Q: Which surface of the target does this binder cover? The target is ribonuclease VapC from Planctomycetota, and the binder is a 65-residue minibinder.

Target: MIVVDASVAAKWLLPEAGEQEAQALLDSEERLAAPESIRIEVAGAVIKRYRSGKLEETDARSRCAFWQSLIDSRLQLFPVEALFDRAMALAFQLKHGLPDCLYLAAAGDIGAGLITADRTLFERGKAVHERITLLAGVDPH

Starting binder: MREELWRENREALKEFREALRELVAEGKIGRSGYYELYAEAIREARETGDLEEVVREYIRKIEEV

This is the structural model for those sequences.
């Protein structure tokens, strides 16, 4: 089982650098897990692009529908309530944002690896989680 | 639980995504077509309760094009 964060999941429906690597993870035999907050984070990224004029409404709606279908068919979600206290402790320990620390808390609780496309989370998370991996292909250089 | 049933069908869903990506690569549908077809199949499967049957029907239709 592998925990993925919003930076990885967003690449499934908002293609950028690392799209092929994120797709390979989606198609792997690995069980994928995340905090339930990922639901809002990824949908929020689509809505932000709609609000800024980068996506038309019909396109943004189709991407949100796809995201909901992936949540329903591919991800195991964990309640934020069950992760909150450990995530808070990690946020103070690492001086890092609470939403990102939910991913570290989830990976720690279930004894899973964590894959992220966020270099800051990768670099800081190493201090508390051995099995943290930066998604390949996210640094074009 | 319904989420456990969906997990048991991961191989069928992977095949469906692969077929849709192939259509995108061939220029037969756009990325929005991929998103819409996948979401439609999942909605239909929730209504019928048989994910594998629905997905196989969609794959068969795709291969006829």

A: Binder helix 2 lies along the target helix spanning Asp59 to Arg74, with three tyrosines around the target's Phe66. Binder helix 1 covers the end of that helix and a neighboring stretch around the target's Asp27. All structures and binding effects here are predicted by computation, not measured.

Q: What comes of tryptophan 6 to histidine with arginine 31 to leucine?

A: Predicted affinity is about the same, so the starting binder remains the current lead. Trp6, in helix 1, only grazes the target's Asp72 and Ser73, and histidine finds no lasting partner. In helix 2, leucine gives up arginine's contact with target Pro15 and salt bridge to target Glu19, suggesting that neither is essential.

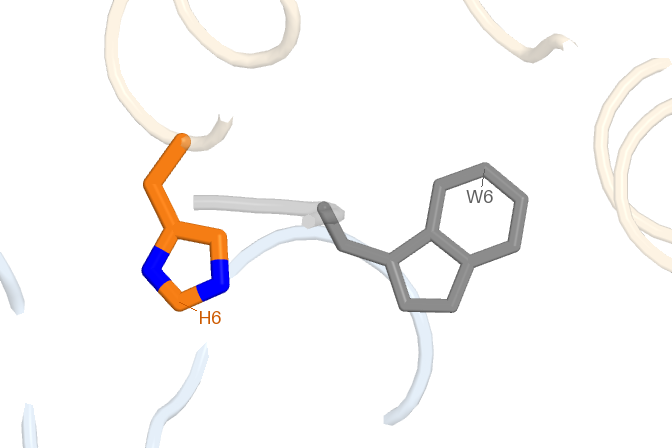
Tryptophan 6 to histidine, with the old binder overlaid on the new pose, the old side chain gray and the new orange; target residues, otherwise blue, are too distant to draw. The close-ups each come from a single predicted structure, whose polar contacts are dashed; the description keeps to bonds found in a majority of the models.

Q: And leucine 13 to methionine with arginine 43 to alanine?

A: This design is inferior by the score. Binder Leu13, in helix 1, rests against target Ser73, while Arg43, in helix 2, has no stable contact. The variant cannot be placed reliably on the target, so contacts cannot explain the decline.

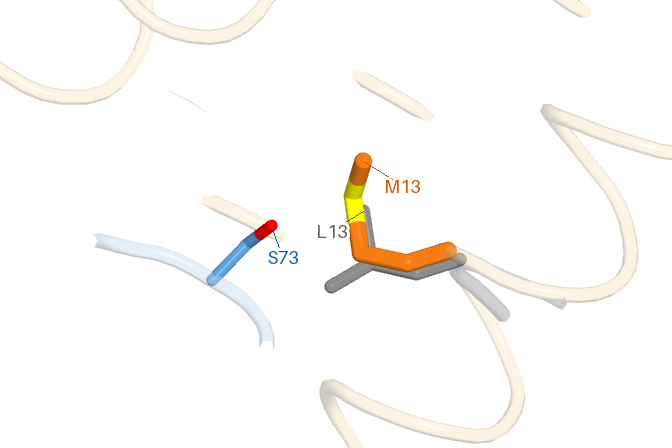
Leucine 13 to methionine, beside target Ser73.

Q: What about glutamate 3 to aspartate with arginine 10 to valine?

A: Predicted affinity rises sharply, and this becomes the current lead. Both positions are in helix 1. Glu3 has no steady partner, but Asp3 forms a salt bridge with target Arg31. Val10 keeps arginine's contact with target Arg74, plausibly without the repulsion between two positive side chains. Either substitution, or both, could be responsible.

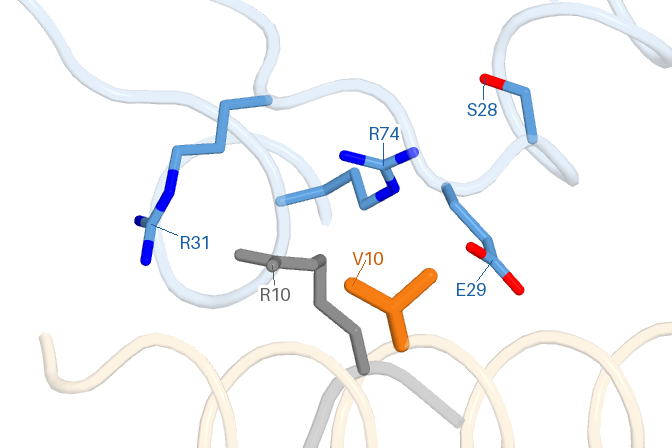
Arginine 10 to valine, with target Ser28, Glu29, Arg31 and Arg74.

Q: How does arginine 21 to histidine fare with tyrosine 38 to methionine?

A: Predicted affinity falls steeply, and no dependable bound structure emerges. In the current lead, Arg21 touches target Gln23 and pairs with target Asp27, while Tyr38, in helix 2, covers the target's Phe66, Ser69 and Leu70. Losing that broad ring may be costly, but its effect is not isolated.

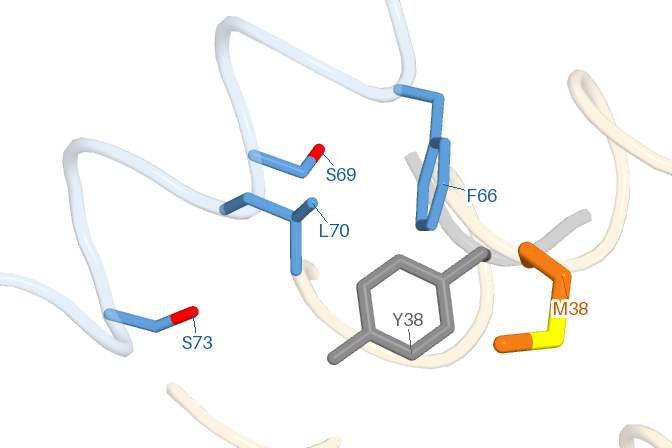
Tyrosine 38 to methionine, with target Phe66, Ser69, Leu70 and Ser73.

Q: What of arginine 17 to serine, glutamate 36 to lysine and isoleucine 42 to tyrosine?

A: The combination is inferior by the score. In helix 1, the short serine loses Arg17's salt bridge to target Asp27 and hydrogen bond to the backbone of target Leu26. In helix 2, Lys36 only brushes target Ser62, where glutamate rests against it. Tyr42 adds a hydrogen bond to target Asp72, apparently too little to compensate.

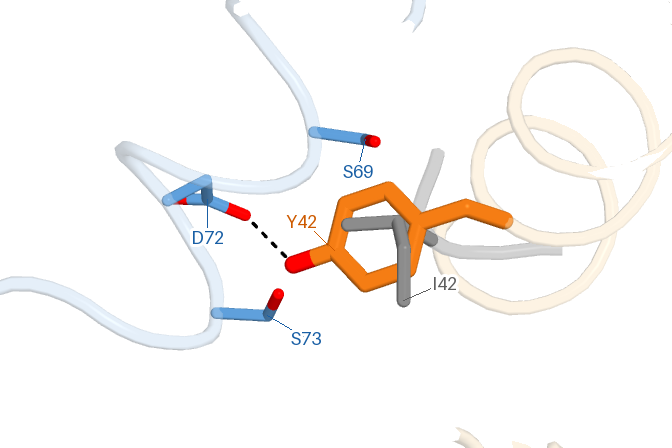
Isoleucine 42 to tyrosine, with target Ser69, Asp72 and Ser73.

Q: What does tryptophan 6 to histidine do alone?

A: Predicted affinity rises, and His6 joins the current lead. With Asp3 and Val10 present, Trp6 lies against the target loop of Glu29, Glu30 and Arg31. The smaller, polar histidine keeps the Arg31 contact and hydrogen-bonds to the backbone of Glu29, which probably explains the gain, even though binder Arg21 loses its salt bridge. This substitution belongs to the earlier neutral pair too, so its value seems to depend on its surroundings.

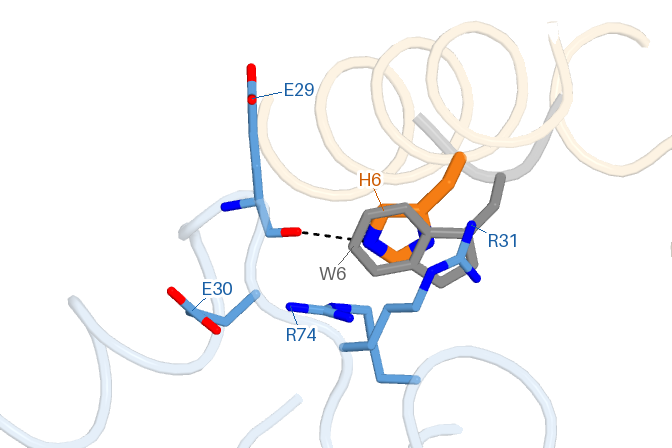
Tryptophan 6 to histidine, with target Glu29, Glu30, Arg31 and Arg74.

Q: And tyrosine 34 to aspartate, tyrosine 35 to methionine and glutamate 36 to lysine?

A: Predicted affinity falls. Asp34 loses the ring's contact with target Phe66. Met35 still reaches the target's Arg63 and Phe66 but trades its Ser62 for its Leu13, and Lys36 hardly meets that serine. Thinner coverage of this target helix is a likely cause.

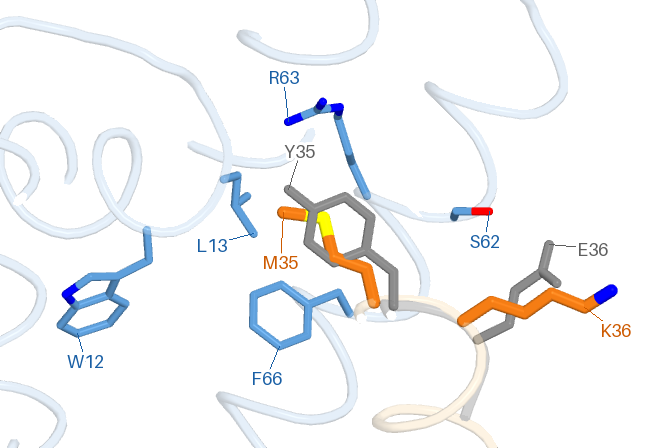
Tyrosine 35 to methionine and glutamate 36 to lysine, with target Trp12, Leu13, Ser62, Arg63 and Phe66.

Q: What happens with glutamate 36 to glutamine and leucine 51 to arginine?

A: The design is far inferior by the score. Gln36 keeps the contact with target Ser62, while Arg51, in helix 3, stays against target Ser73 and adds a hydrogen bond to the backbone of target Asp72. These contacts do not explain the drop.

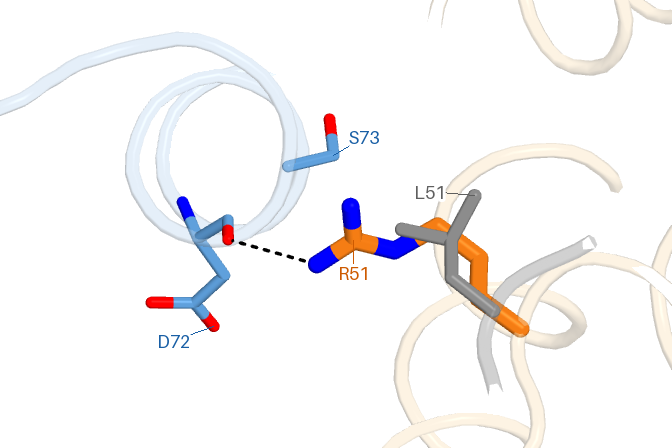
Leucine 51 to arginine, with target Asp72 and Ser73.

Q: How about histidine 6 to arginine with tyrosine 35 to phenylalanine?

A: There is a large fall in predicted affinity. Arg6 loses histidine's hold on the target loop, and binder Asp3 loses its salt bridge there. Phe35 retains tyrosine's packing against the target's Ser62, Arg63 and Phe66, making position 6 the likelier cause, though unproven.

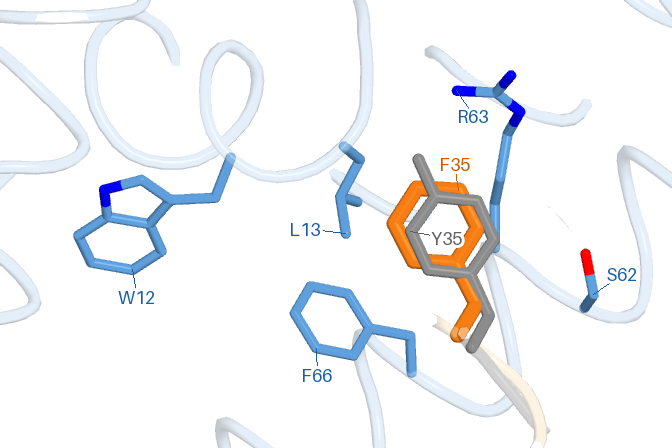
Tyrosine 35 to phenylalanine, with target Trp12, Leu13, Ser62, Arg63 and Phe66.

Q: And arginine 21 to lysine, tyrosine 34 to phenylalanine and alanine 39 to glycine?

A: Predicted affinity falls markedly, and the binder shifts on the target. Position 21 has little contact to lose, but Phe34 leaves target Phe66, Gly39 leaves target Ala65, and binder His6 lets go of the loop. Glycine may also loosen helix 2, so modest substitutions can together disturb distant contacts.

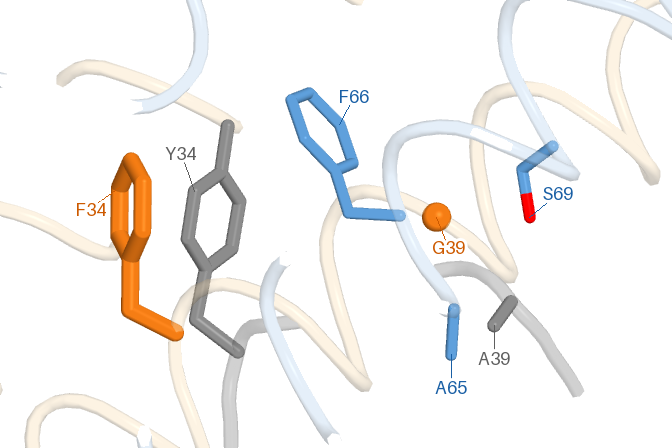
Alanine 39 to glycine and tyrosine 34 to phenylalanine, with target Ala65, Phe66 and Ser69.

Q: What about tyrosine 35 to leucine with alanine 39 to serine?

A: By the score this is far inferior, and its placement is uncertain. It removes an aromatic ring from beside target Phe66 and puts a hydroxyl where alanine meets target Ala65. Either might spoil the fit.

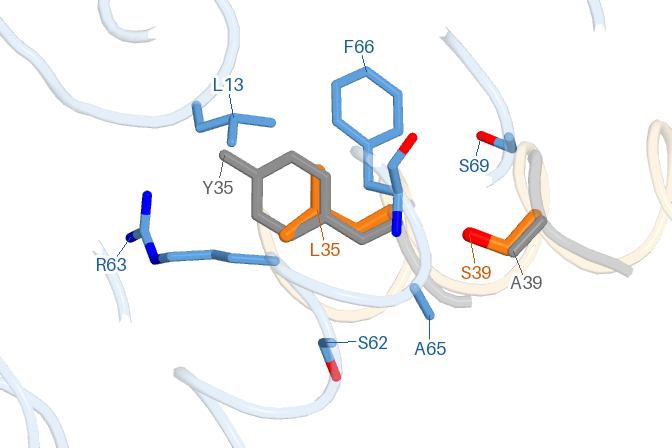
Tyrosine 35 to leucine and alanine 39 to serine, with target residues including Ser62, Arg63, Ala65 and Phe66.

Q: What follows from glutamate 11 to arginine, glutamate 36 to leucine and arginine 46 to lysine?

A: Predicted affinity rises, and all three pass into the current lead. In helix 1, Arg11 forms a salt bridge with target Glu29, where glutamate has no steady contact. In helix 2, Leu36 still rests on target Ser62, and Lys46 preserves the salt bridge to target Asp72. The new charge pair is an appealing explanation, but no design tests it alone.

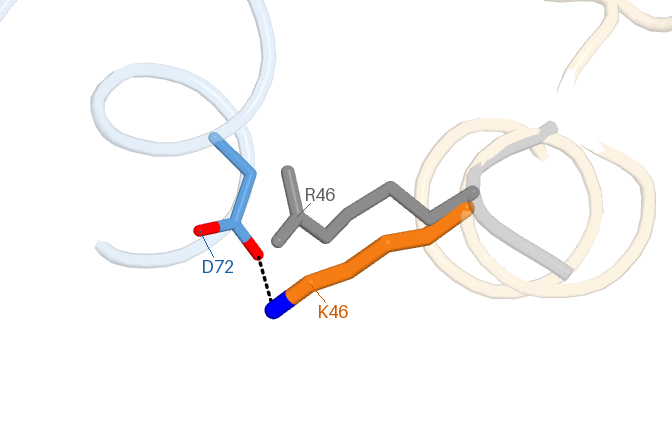
Arginine 46 to lysine, beside target Asp72.

Q: And lysine 14 to histidine, tyrosine 35 to leucine and alanine 39 to leucine?

A: Predicted affinity falls heavily, with no trustworthy model of the complex. In the current lead, Lys14 of helix 1 touches target Asp27, and Tyr35 hydrogen-bonds to target Arg63, which a leucine side chain cannot do. Leu39 may also crowd target Ala65. Both designs with Leu35 alter position 39, so the effects remain entangled.

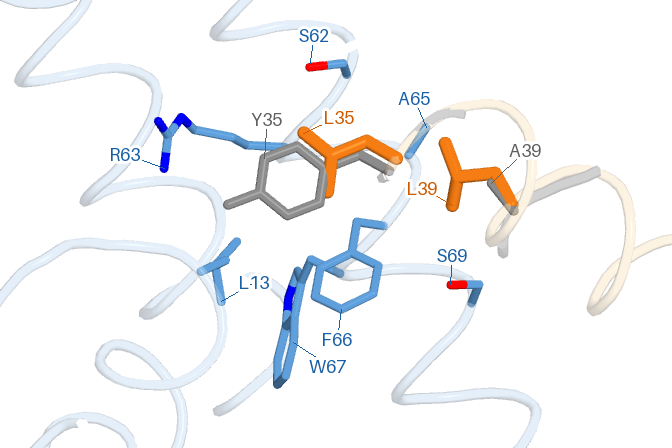
Tyrosine 35 to leucine and alanine 39 to leucine, overlaid on the earlier design's pose, with target residues including Arg63, Ala65 and Phe66.

Q: What does tyrosine 35 to histidine do?

A: Predicted affinity holds roughly level, and the current lead keeps tyrosine. Histidine lies against the same target residues, Ser62, Arg63 and Phe66, and hydrogen-bonds to Ser62 instead of Arg63. Another flat, polar ring can apparently do the job.

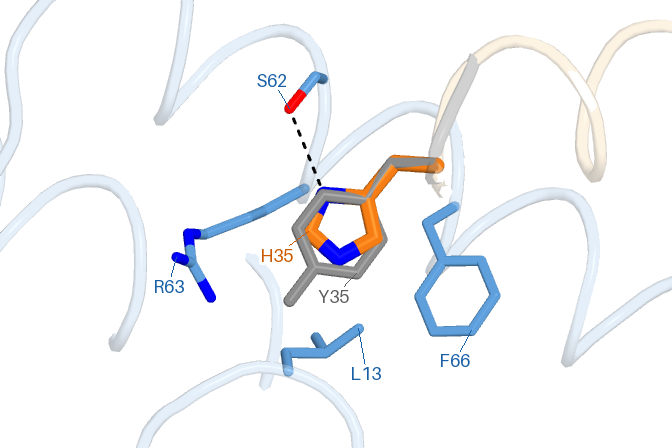
Tyrosine 35 to histidine, with target Leu13, Ser62, Arg63 and Phe66.

Q: How does isoleucine 42 to leucine fare with lysine 46 to glutamine?

A: It is far inferior by the score. Leu42 still meets the target's Ser69 and Ser73, but neutral Gln46 replaces the salt bridge to target Asp72 with a hydrogen bond. Binder Leu13 also loses target Ser73. Either loss could matter.

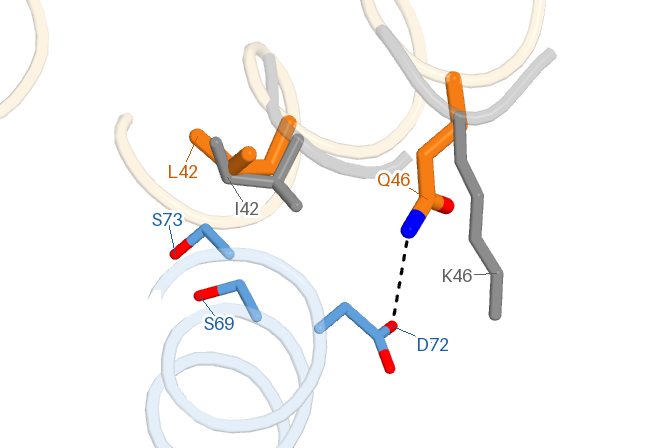
Isoleucine 42 to leucine and lysine 46 to glutamine, with target Ser69, Asp72 and Ser73.

Q: And glutamate 63 to arginine?

A: Predicted affinity is essentially unchanged, and the current lead stands. Neither side chain at this helix 3 position engages the target, which probably explains why reversing the charge matters little.

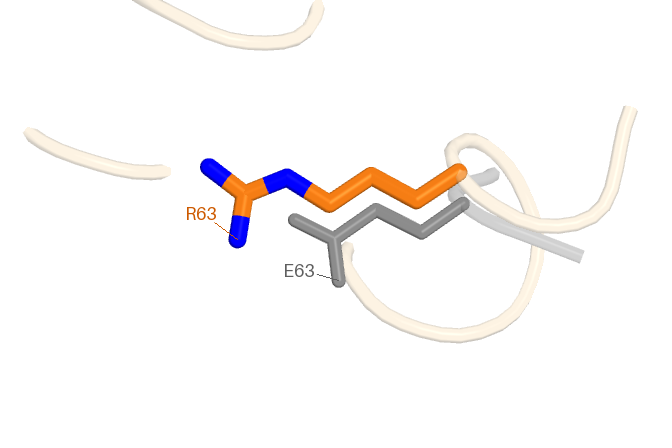
Glutamate 63 to arginine, with no target residue near enough to draw.

Q: What about isoleucine 42 to leucine alone?

A: Predicted affinity falls sharply, so this substitution is harmful even without Gln46. Leucine keeps the contacts with the target's Ser69 and Ser73, yet binder Leu13 again leaves Ser73, and binder Lys46 loses its packing against target Asp72. Moving the side chain's branch point may upset how its neighbors fit.

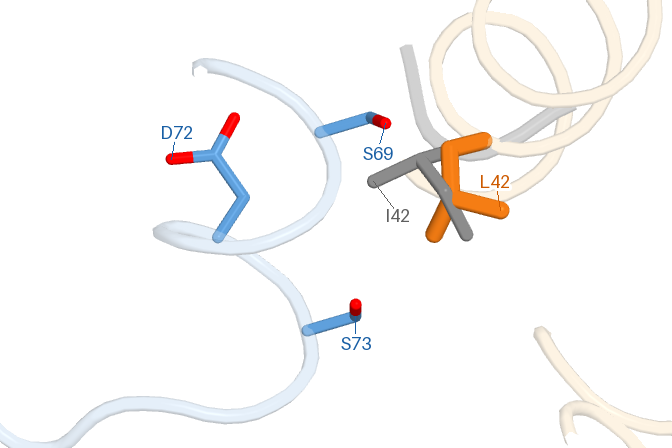
Isoleucine 42 to leucine, with target Ser69, Asp72 and Ser73.

Q: Which design is best overall?

A: The current lead, carrying Asp3, His6, Val10, Arg11, Leu36 and Lys46. It is far superior to the start by the score, and its interface is predicted with confidence.

Final binder: MRDELHRENVRALKEFREALRELVAEGKIGRSGYYLLYAEAIREAKETGDLEEVVREYIRKIEEV

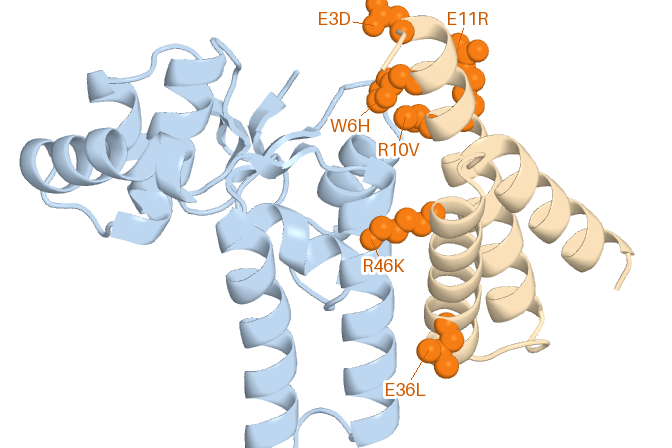
The final complex, with the target pale blue, the binder pale orange and side chains that differ from the start as orange spheres.

Q: What does this target want from a binder?

A: On helix 1, the predictions favor matching the target's Glu29 to Arg31 loop with an acid at 3, histidine at 6 and a base at 11. They also favor a small, uncharged residue at 10 beside target Arg74, and keeping Arg17 against target Asp27. Among the gains, only His6 is isolated.

On helix 2, they favor rings at 34, 35 and 38 around target Phe66, with tyrosine or histidine at 35. Further along, they favor alanine at 39, isoleucine at 42 and a positive charge at 46 facing target Asp72.

The clearest thing to avoid is leucine at 42. Combined substitutions also argue, less directly, against arginine at 6 or 51, removing the aromatic rings, and replacing Ala39.